The target is a type II toxin-antitoxin system VapC family toxin from the Terrabacteria group.

Target sequence: MKYALDSDVLGCAASEGQPLGDPVRRLPQEAESEMHVGSVLLLTEVLANPLREGRATELQLLGSLLAALSLHDITRSTALLATQLAAAYRLRAPDALHLACAVEAGASAFLTANRKDFRRGEILELGVLYPENLQPFTASARSRT

Starting minibinder sequence: EKTYFEVSIEIFRDQLEENIERLERELEESDDDEEREELERQIRENRQAIAMLDELERRHREQ

Predicted complex (target, then binder):
């Protein structure tokens, strides 16, 4: 499985005491996983605030999470696709850009914690998953409860 | 021409380096043991963040 991660999922993985962060942190370490993807927009969205606020430890953690991803560039084609997705699904521009990168990179699913703007079953181009959907699959079906 | 990725990493590295320079000046002027320990910790953290940015850049180039 190749997941595309958005910025709030990385925020969960970096947050102290966030239980949904553990499934996200485990993704790059799974033997069956392809290298997961994210947009280069993640650099701006997740690193800028820790840098500005001098949170060097948080910056280091987020950087290591990003290093485990293949970061997909934003091209003119990406921006045009994002425009189509934003119009079709009423997405704000950053959300549409993340989704466009996910589609262009050939991701199997779009992993997000933004349930409000990314509802499952509503996006035709790519399946949406939330962090809580990962645990039973990554361990085994018998672990599901 | 430089990519989005390359420019982003440069910006972040330059700011971390500026942070270190500022913290080093504060350390030179400090004579309180607890303050000096805290400043040294922050310098170490900023250097570790630079090392992580360098690793991120290296891995990106290998793709």
């Amino acid at each position: 499985m190749k997941y595309a991660l958005d910025s709030d999922v990385l925020g969960c993985a970096a947050s102290e005491g966030q239980p949904l962060g553990d499934p996200v942190r485990r993704l790059p370490q799974e033997a069956e996983s392809e290298m997961h993807v994210g947009s280069v927009l993640l650099l701006t969205e997740v690193l800028a605030n820790p840098l500005r606020e001098g949170r060097a430890t948080e910056l280091q953690l987020l950087g290591s999470l990003l290093a485990a991803l293949s970061l997909h560039d934003i091209t003119r084609s990406t921006a045009l696709l994002a425009t189509q997705l934003a119009a079709a699904y009423r997405l704000r521009a950053p959300d549409a850009l993340h989704l466009a990168c996910a589609v262009e990179a050939g991701a199997s699913a779009f992993l997000t914690a933004n349930r409000k703007d990314f509802r499952r079953g509503e996006i035709l181009e790519l399946g949406v998953l939330y962090p809580e959907n990962l645990q039973p699959f990554t361990a085994s079906a018998r672990s599901r409860t | 021409e430089k990519t989005y990725f390359e420019v982003s990493i440069e910006i972040f590295r330059d700011q971390l380096e500026e942070n270190i320079e500022r913290l080093e000046r504060e350390l030179e002027e400090s004579d309180d043991d607890e303050e000096r320990e805290e400043l040294e910790r922050q310098i170490r953290e900023n250097r570790q963040a630079i090392a992580m940015l360098d690793e991120l850049e290296r891995r990106h180039r290998e793709q």

All structures described here, and every gain, loss or lack of change in binding, are computational estimates rather than measurements.

## Candidate 1

The predicted grip of the E45D/R59I variant on the target loosens. In the starting binder, Glu45 hydrogen-bonds to target Thr57, and Arg59 lies against target Ala67 and hydrogen-bonds to its backbone. Aspartate has less reach and isoleucine has no polar group, but the variant cannot be placed reliably, so the cause is uncertain. The starting binder remains the working design.

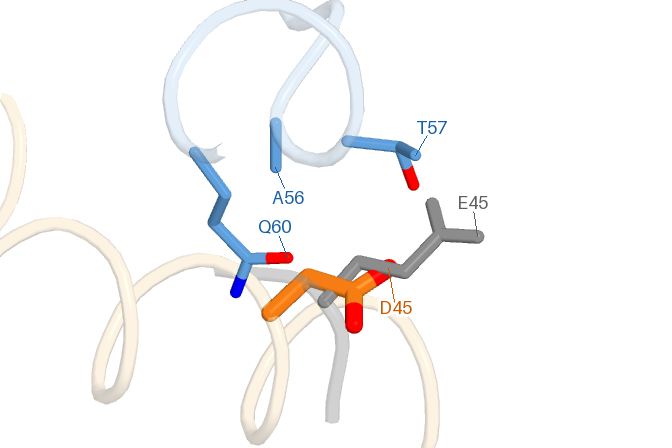
E45D near target Ala56, Thr57 and Gln60, with the old side chain gray, the new one orange and target residues blue. Only one of the repeated predictions is pictured each time, with dashes for its possible hydrogen bonds; the text goes by what most predictions agree on, which may be fewer bonds.

## Candidate 2

With Y4L/Q48L, the modelled complex seems far more loosely bound. Binder Tyr4, in helix 1, rests on target Val40 and Leu41 and hydrogen-bonds to Thr44, whereas binder Gln48 only grazes target Gln60. Leucine lacks tyrosine's ring and hydroxyl, a plausible cost, although no dependable binding mode emerges to show it. Both mutations are dropped.

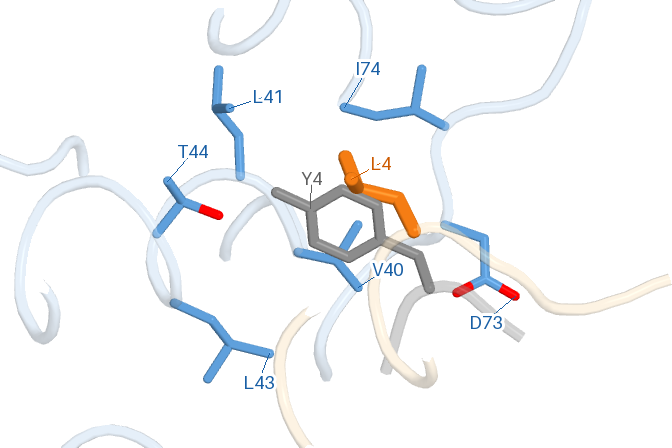
Y4L beside target Val40, Leu41, Leu43 and Thr44.

## Candidate 3

Should the binder carry L16R/Q48M, its predicted affinity for the target falls sharply. Binder Leu16 sits against target Leu51 and Leu59, a hydrophobic patch probably ill suited to arginine's charge. The variant's position is unresolved and a contribution from binder Met48 cannot be excluded. The working design stands.

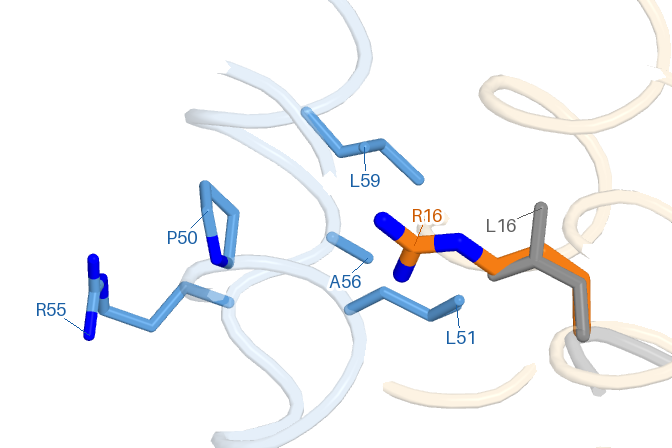
L16R near target Leu51, Ala56 and Leu59, with the variant superimposed on the earlier design's pose.

## Candidate 4

The grip of the N19E/L56Y variant on the target is predicted to loosen greatly. Binder Asn19 has no lasting target contact, but Leu56, in helix 2, nestles against target Leu66 and Ala67. Tyrosine may be too bulky there, though the model offers no trustworthy arrangement to check. Neither mutation is kept.

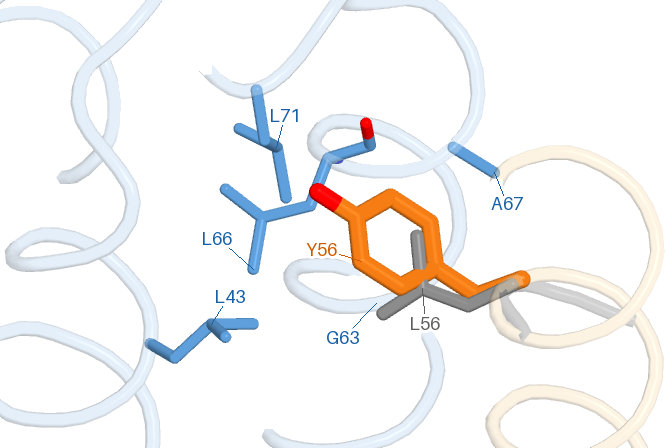
L56Y near target Gly63, Leu66 and Ala67, with the variant overlaid on the earlier design's pose.

## Candidate 5

With E45V/R59M, the computed complex seems much more loosely bound, and the pair is discarded. Neither new side chain can reproduce the original hydrogen bonds to target Thr57 and the Ala67 backbone. The binding mode is uncertain, so the result does not establish that either bond is required.

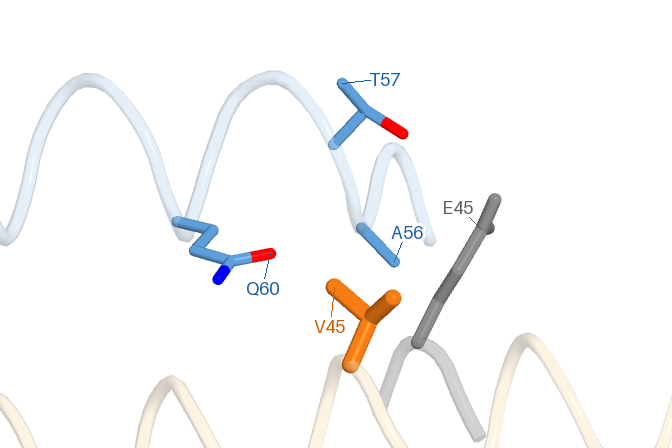
E45V beside target Ala56, Thr57 and Gln60.

## Candidate 6

Should the binder carry A49T/Q63L, its affinity is expected to fall steeply. Binder Ala49 skims target Ala56, Leu59 and Gln60, while the binder's terminal Gln63 hydrogen-bonds to target Ser70 and the Leu69 backbone. Threonine could crowd the first site, and leucine removes the amide at the second, but the variant docks too uncertainly to separate these explanations. The working design is unchanged.

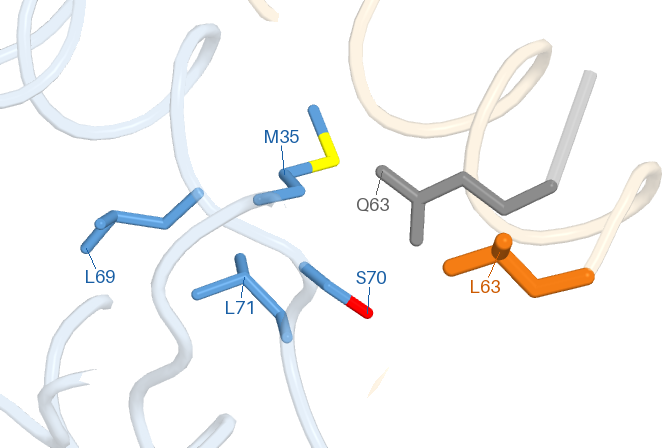
Q63L beside target Leu69, Ser70 and Leu71.

## Candidate 7

The predicted grip of the L53F/H60Y variant on the target tightens. Binder Leu53 makes no persistent contact, whereas Phe53 reaches target Leu47 and Leu59. Binder His60 only brushes target Leu71, whereas Tyr60 hydrogen-bonds to target Asp73. Binder Gln63 also gains a hydrogen bond to the target's Leu71 backbone. A ring on hydrophobic surface and a hydroxyl at a carboxylate could both help. This candidate becomes the working design.

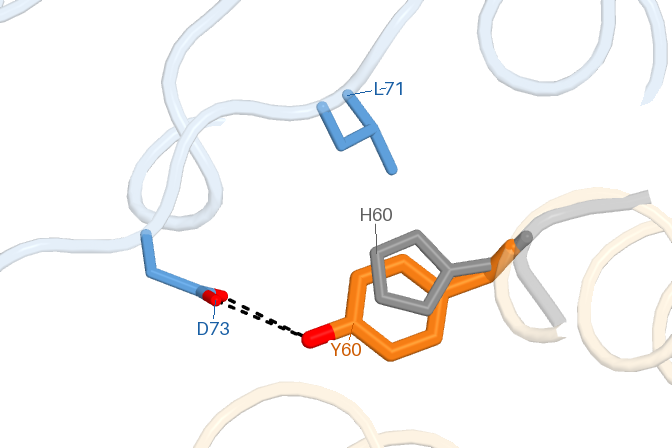
H60Y beside target Leu71 and Asp73.

## Candidate 8

With Y4F/Q42E, the modelled complex seems far more loosely bound. Binder Phe4 still meets target Val40, as binder Phe5 now does, but loses the Leu41 contact and the Thr44 hydrogen bond. Binder position 42 stays off the interface. The missing hydroxyl is the likelier cause, although the added charge is not tested separately. The pair is not retained.

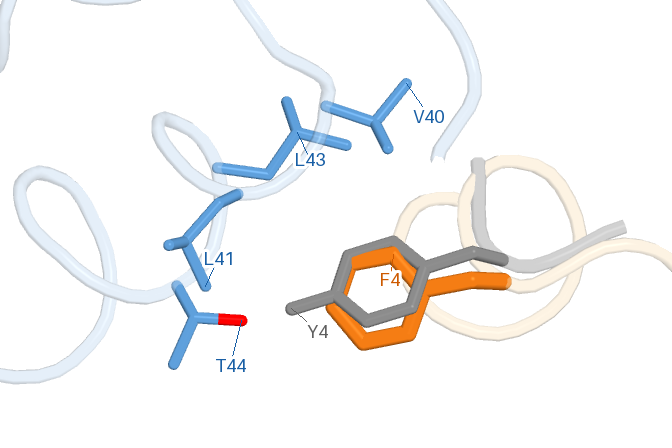
Y4F beside target Val40, Leu41, Leu43 and Thr44.

## Candidate 9

Should the binder carry Y4V/E45K, its predicted affinity drops heavily. Valine is probably too short to replace binder Tyr4 across target Val40 and Leu41, and it cannot hydrogen-bond to Thr44. Binder Lys45 also reverses the charge beside target Thr57. No credible placement is found, and the working design stays.

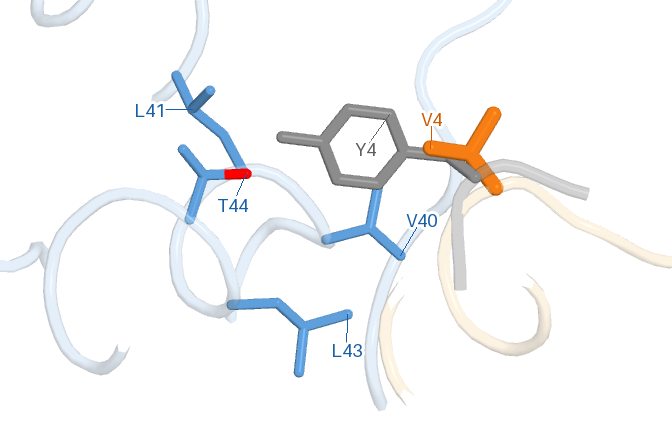
Y4V near target Val40, Leu41, Leu43 and Thr44, with the variant superimposed on the earlier design's pose.

## Candidate 10

The grip of the F12V/L23F variant on the target is predicted to tighten substantially. Binder Phe12 spans target Leu43, Leu47 and Leu51; Val12 keeps only Leu51. Binder position 23 makes no sustained contact before or after. Elsewhere, binder Tyr4 gains target Leu43, binder Phe53 gains target Gly63, and binder Tyr60 gains target Leu71. The smaller residue may let the helices settle closer, though Phe23 could act indirectly. Both mutations enter the working design.

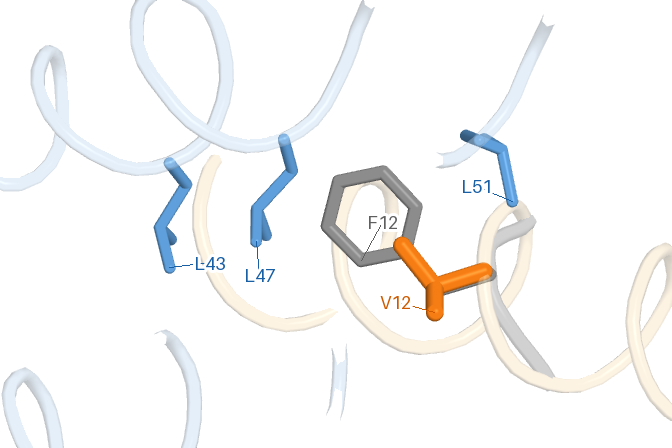
F12V beside target Leu43, Leu47 and Leu51.

## Candidate 11

With S8V/R13K, the computed complex seems more tightly bound. Binder Val8 lies against target Leu43 as Ser8 does, but offers a nonpolar surface that plausibly matches leucine better. Binder position 13 remains without a regular target partner, and binder Tyr4 gives up its Leu43 contact. The two effects are not separated, and both mutations are carried forward.

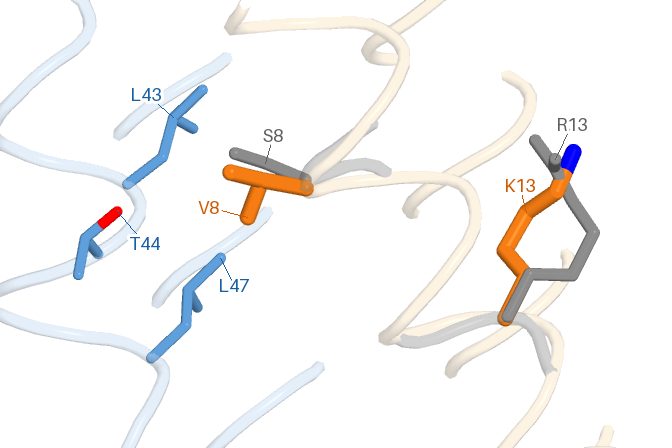
S8V/R13K with target Leu43, Thr44 and Leu47.

## Candidate 12

Should the binder carry M52D/R59V, its expected affinity falls sharply. Binder Met52 stretches across target Gln60, Gly63 and Ser64, while the short, charged Asp52 reaches only Gln60. Binder Val59 loses the backbone hydrogen bond and merely grazes target Ala67 and Met35. Binder Glu45, by now just resting on target Thr57, loses that contact. New contacts from binder Val12 to target Leu47 and binder Gln48 to target Gln60 apparently cannot compensate. The candidate is set aside.

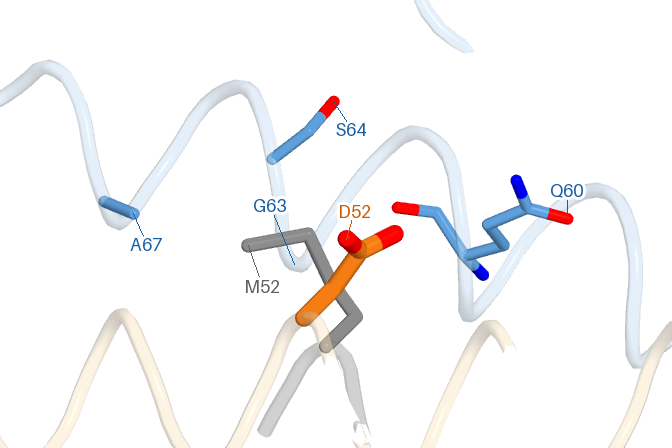
M52D beside target Gln60, Gly63, Ser64 and Ala67.

## Candidate 13

The predicted grip of the R59S/Q63N variant on the target neither tightens nor loosens appreciably. Binder Ser59 preserves both the contact with target Ala67 and the bond to its backbone, suggesting that arginine's charge is dispensable. Binder Asn63 loses the bond to the target's Leu71 backbone and only skims Met35 and Ser70, at little apparent cost. The working design is retained.

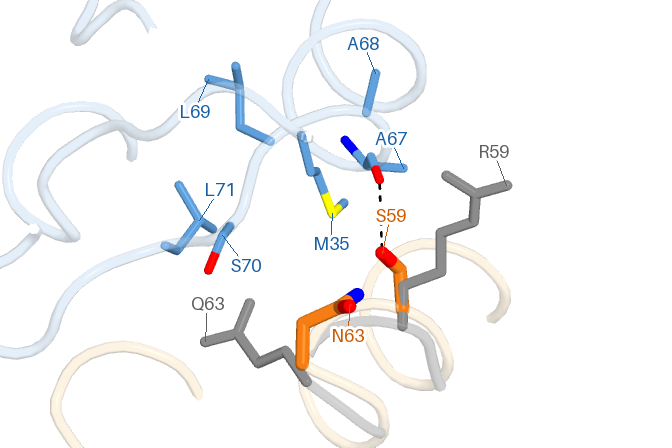
R59S/Q63N beside target Met35, Ala67, Ser70 and Leu71.

## Candidate 14

With F53I/L56E, the modelled complex seems much more loosely bound. The binder shifts: Ile53 meets target Gln60 instead of Leu47, Leu59 and Gly63, and Glu56 leaves target Leu66 and Ala67 to hydrogen-bond to Ser64. Binder Tyr4 trades target Leu41 and Thr44 for Leu71 and Asp73, and binder Phe5 loses target Leu43. A carboxylate facing hydrophobic surface may drive the rearrangement. Neither mutation is adopted.

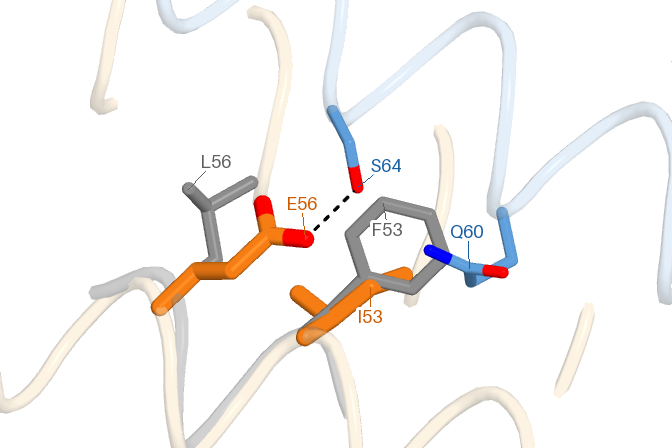
F53I/L56E near target Gln60 and Ser64, with the old binder overlaid on the new pose.

## Candidate 15

Should the binder carry E45L/L56M, its predicted affinity falls. Binder Met56 keeps target Leu66 and Ala67, but binder Leu45 only brushes target Ala56 and Thr57. Helix 1 gains contacts with target Leu43, Ala56 and Leu59. Near the binder's C-terminus, however, Tyr60 loses its bond to target Asp73, and Arg59 and Gln63 no longer rest on target Ala67 and Ser70. These losses may outweigh the gains, and the working design stands.

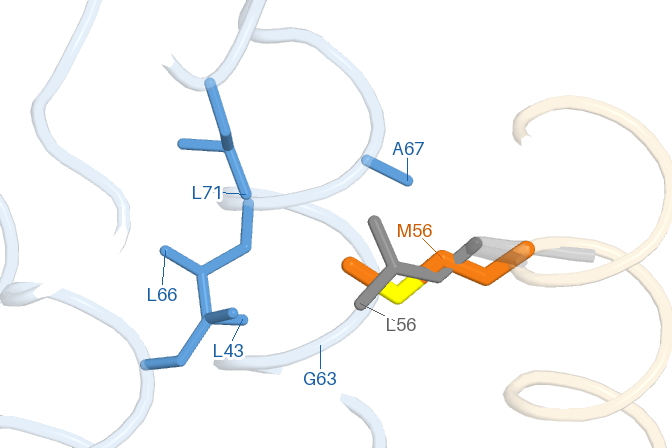
L56M beside target Gly63, Leu66, Ala67 and Leu71.

## Candidate 16

The grip of the Q48G/R59K variant on the target is predicted to stay about the same. Binder position 48 remains at the fringe of target Gln60. Binder Lys59 lies against target Ala67 without arginine's backbone hydrogen bond, so that bond appears inessential. The mutations are not taken forward.

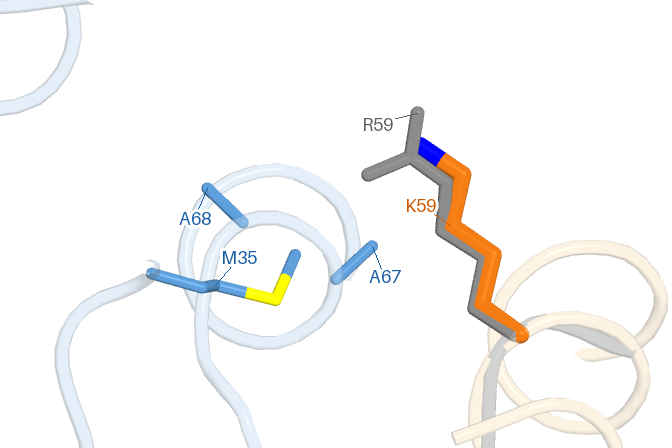
R59K beside target Met35, Ala67 and Ala68.

## Candidate 17

With E45K/F53L, the computed complex seems about as tightly bound. Binder Lys45 only grazes target Ala56 and Thr57, and binder Leu53 gives up target Leu47 and Leu59, retaining a marginal contact with Gly63. Binder Val12 and Leu16 pick up target Leu59, perhaps compensating. The tolerance of Lys45 here points toward Y4V as the liability in candidate 9, although the backgrounds differ. The working design is kept.

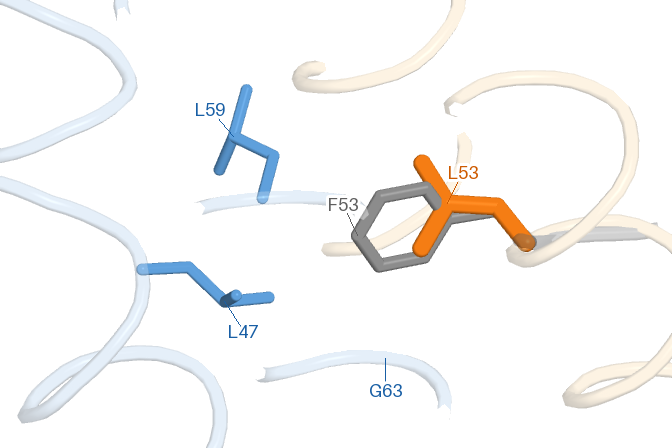
F53L beside target Leu47, Leu59 and Gly63.

## Candidate 18

Should the binder carry Y4F/F5N, its predicted affinity drops steeply. Binder Phe4 lacks the hydroxyl that bonds to target Thr44, and Asn5 replaces the ring lying on target Leu43 and Leu71 with a small polar group. Both could weaken the anchoring of helix 1, though the variant's placement is too uncertain to confirm this. The pair is discarded.

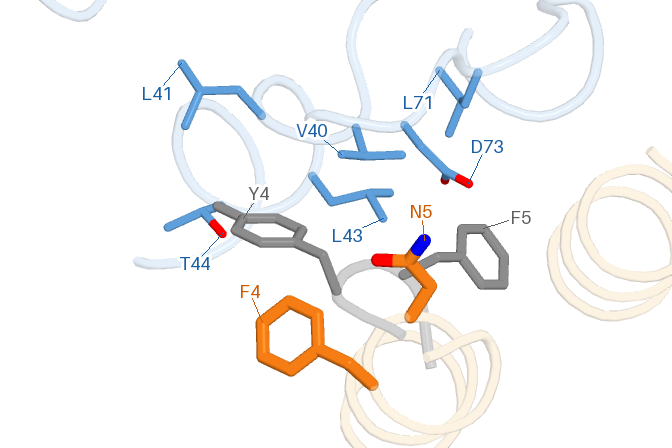
Y4F/F5N beside target Val40, Leu41, Leu43, Thr44 and Leu71.

## Final design and interface preferences

The best design overall is candidate 11, which carries S8V/F12V/R13K/L23F/L53F/H60Y. It is predicted to bind far more tightly than the starting binder, with a confidently modelled interface.

Final sequence: EKTYFEVVIEIVKDQLEENIERFERELEESDDDEEREELERQIRENRQAIAMFDELERRYREQ

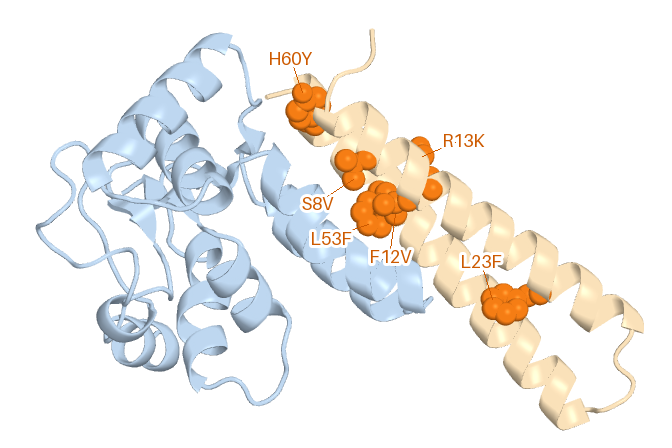
The whole final complex, with the target pale blue, the binder pale orange and side chains that differ from the start as orange spheres.

The predictions favor hydrophobic side chains of suitable size along the target's leucine-rich helical face, with hydrogen bonds at its edges. Because mutations come in pairs, each positional preference is an inference.

On binder helix 1, they favor tyrosine at position 4, covering target Val40 and Leu41 and bonding to Thr44; every candidate that replaces it fares far worse. Binder Phe5 covers target Leu43 and Leu71, and compact valines at binder positions 8 and 12 suit target Leu43 and Leu51, the latter also met by binder Gln15.

On binder helix 2, they favor Met52 across target Gln60, Gly63 and Ser64, Leu56 against target Leu66 and Ala67, and Tyr60 bonded to target Asp73. Binder Phe53 suits target Leu47 and Leu59, although leucine is tolerated in one later pairing. Binder position 59 accepts arginine, lysine or serine beside target Ala67, and positions 45, 48 and 63 also allow some variation.

The predictions disfavor pairs that put charge at binder positions 16, 52 or 56, tyrosine or methionine at 56, a small polar residue at 5, or hydrophobic replacements at 45, 48, 59 or 63.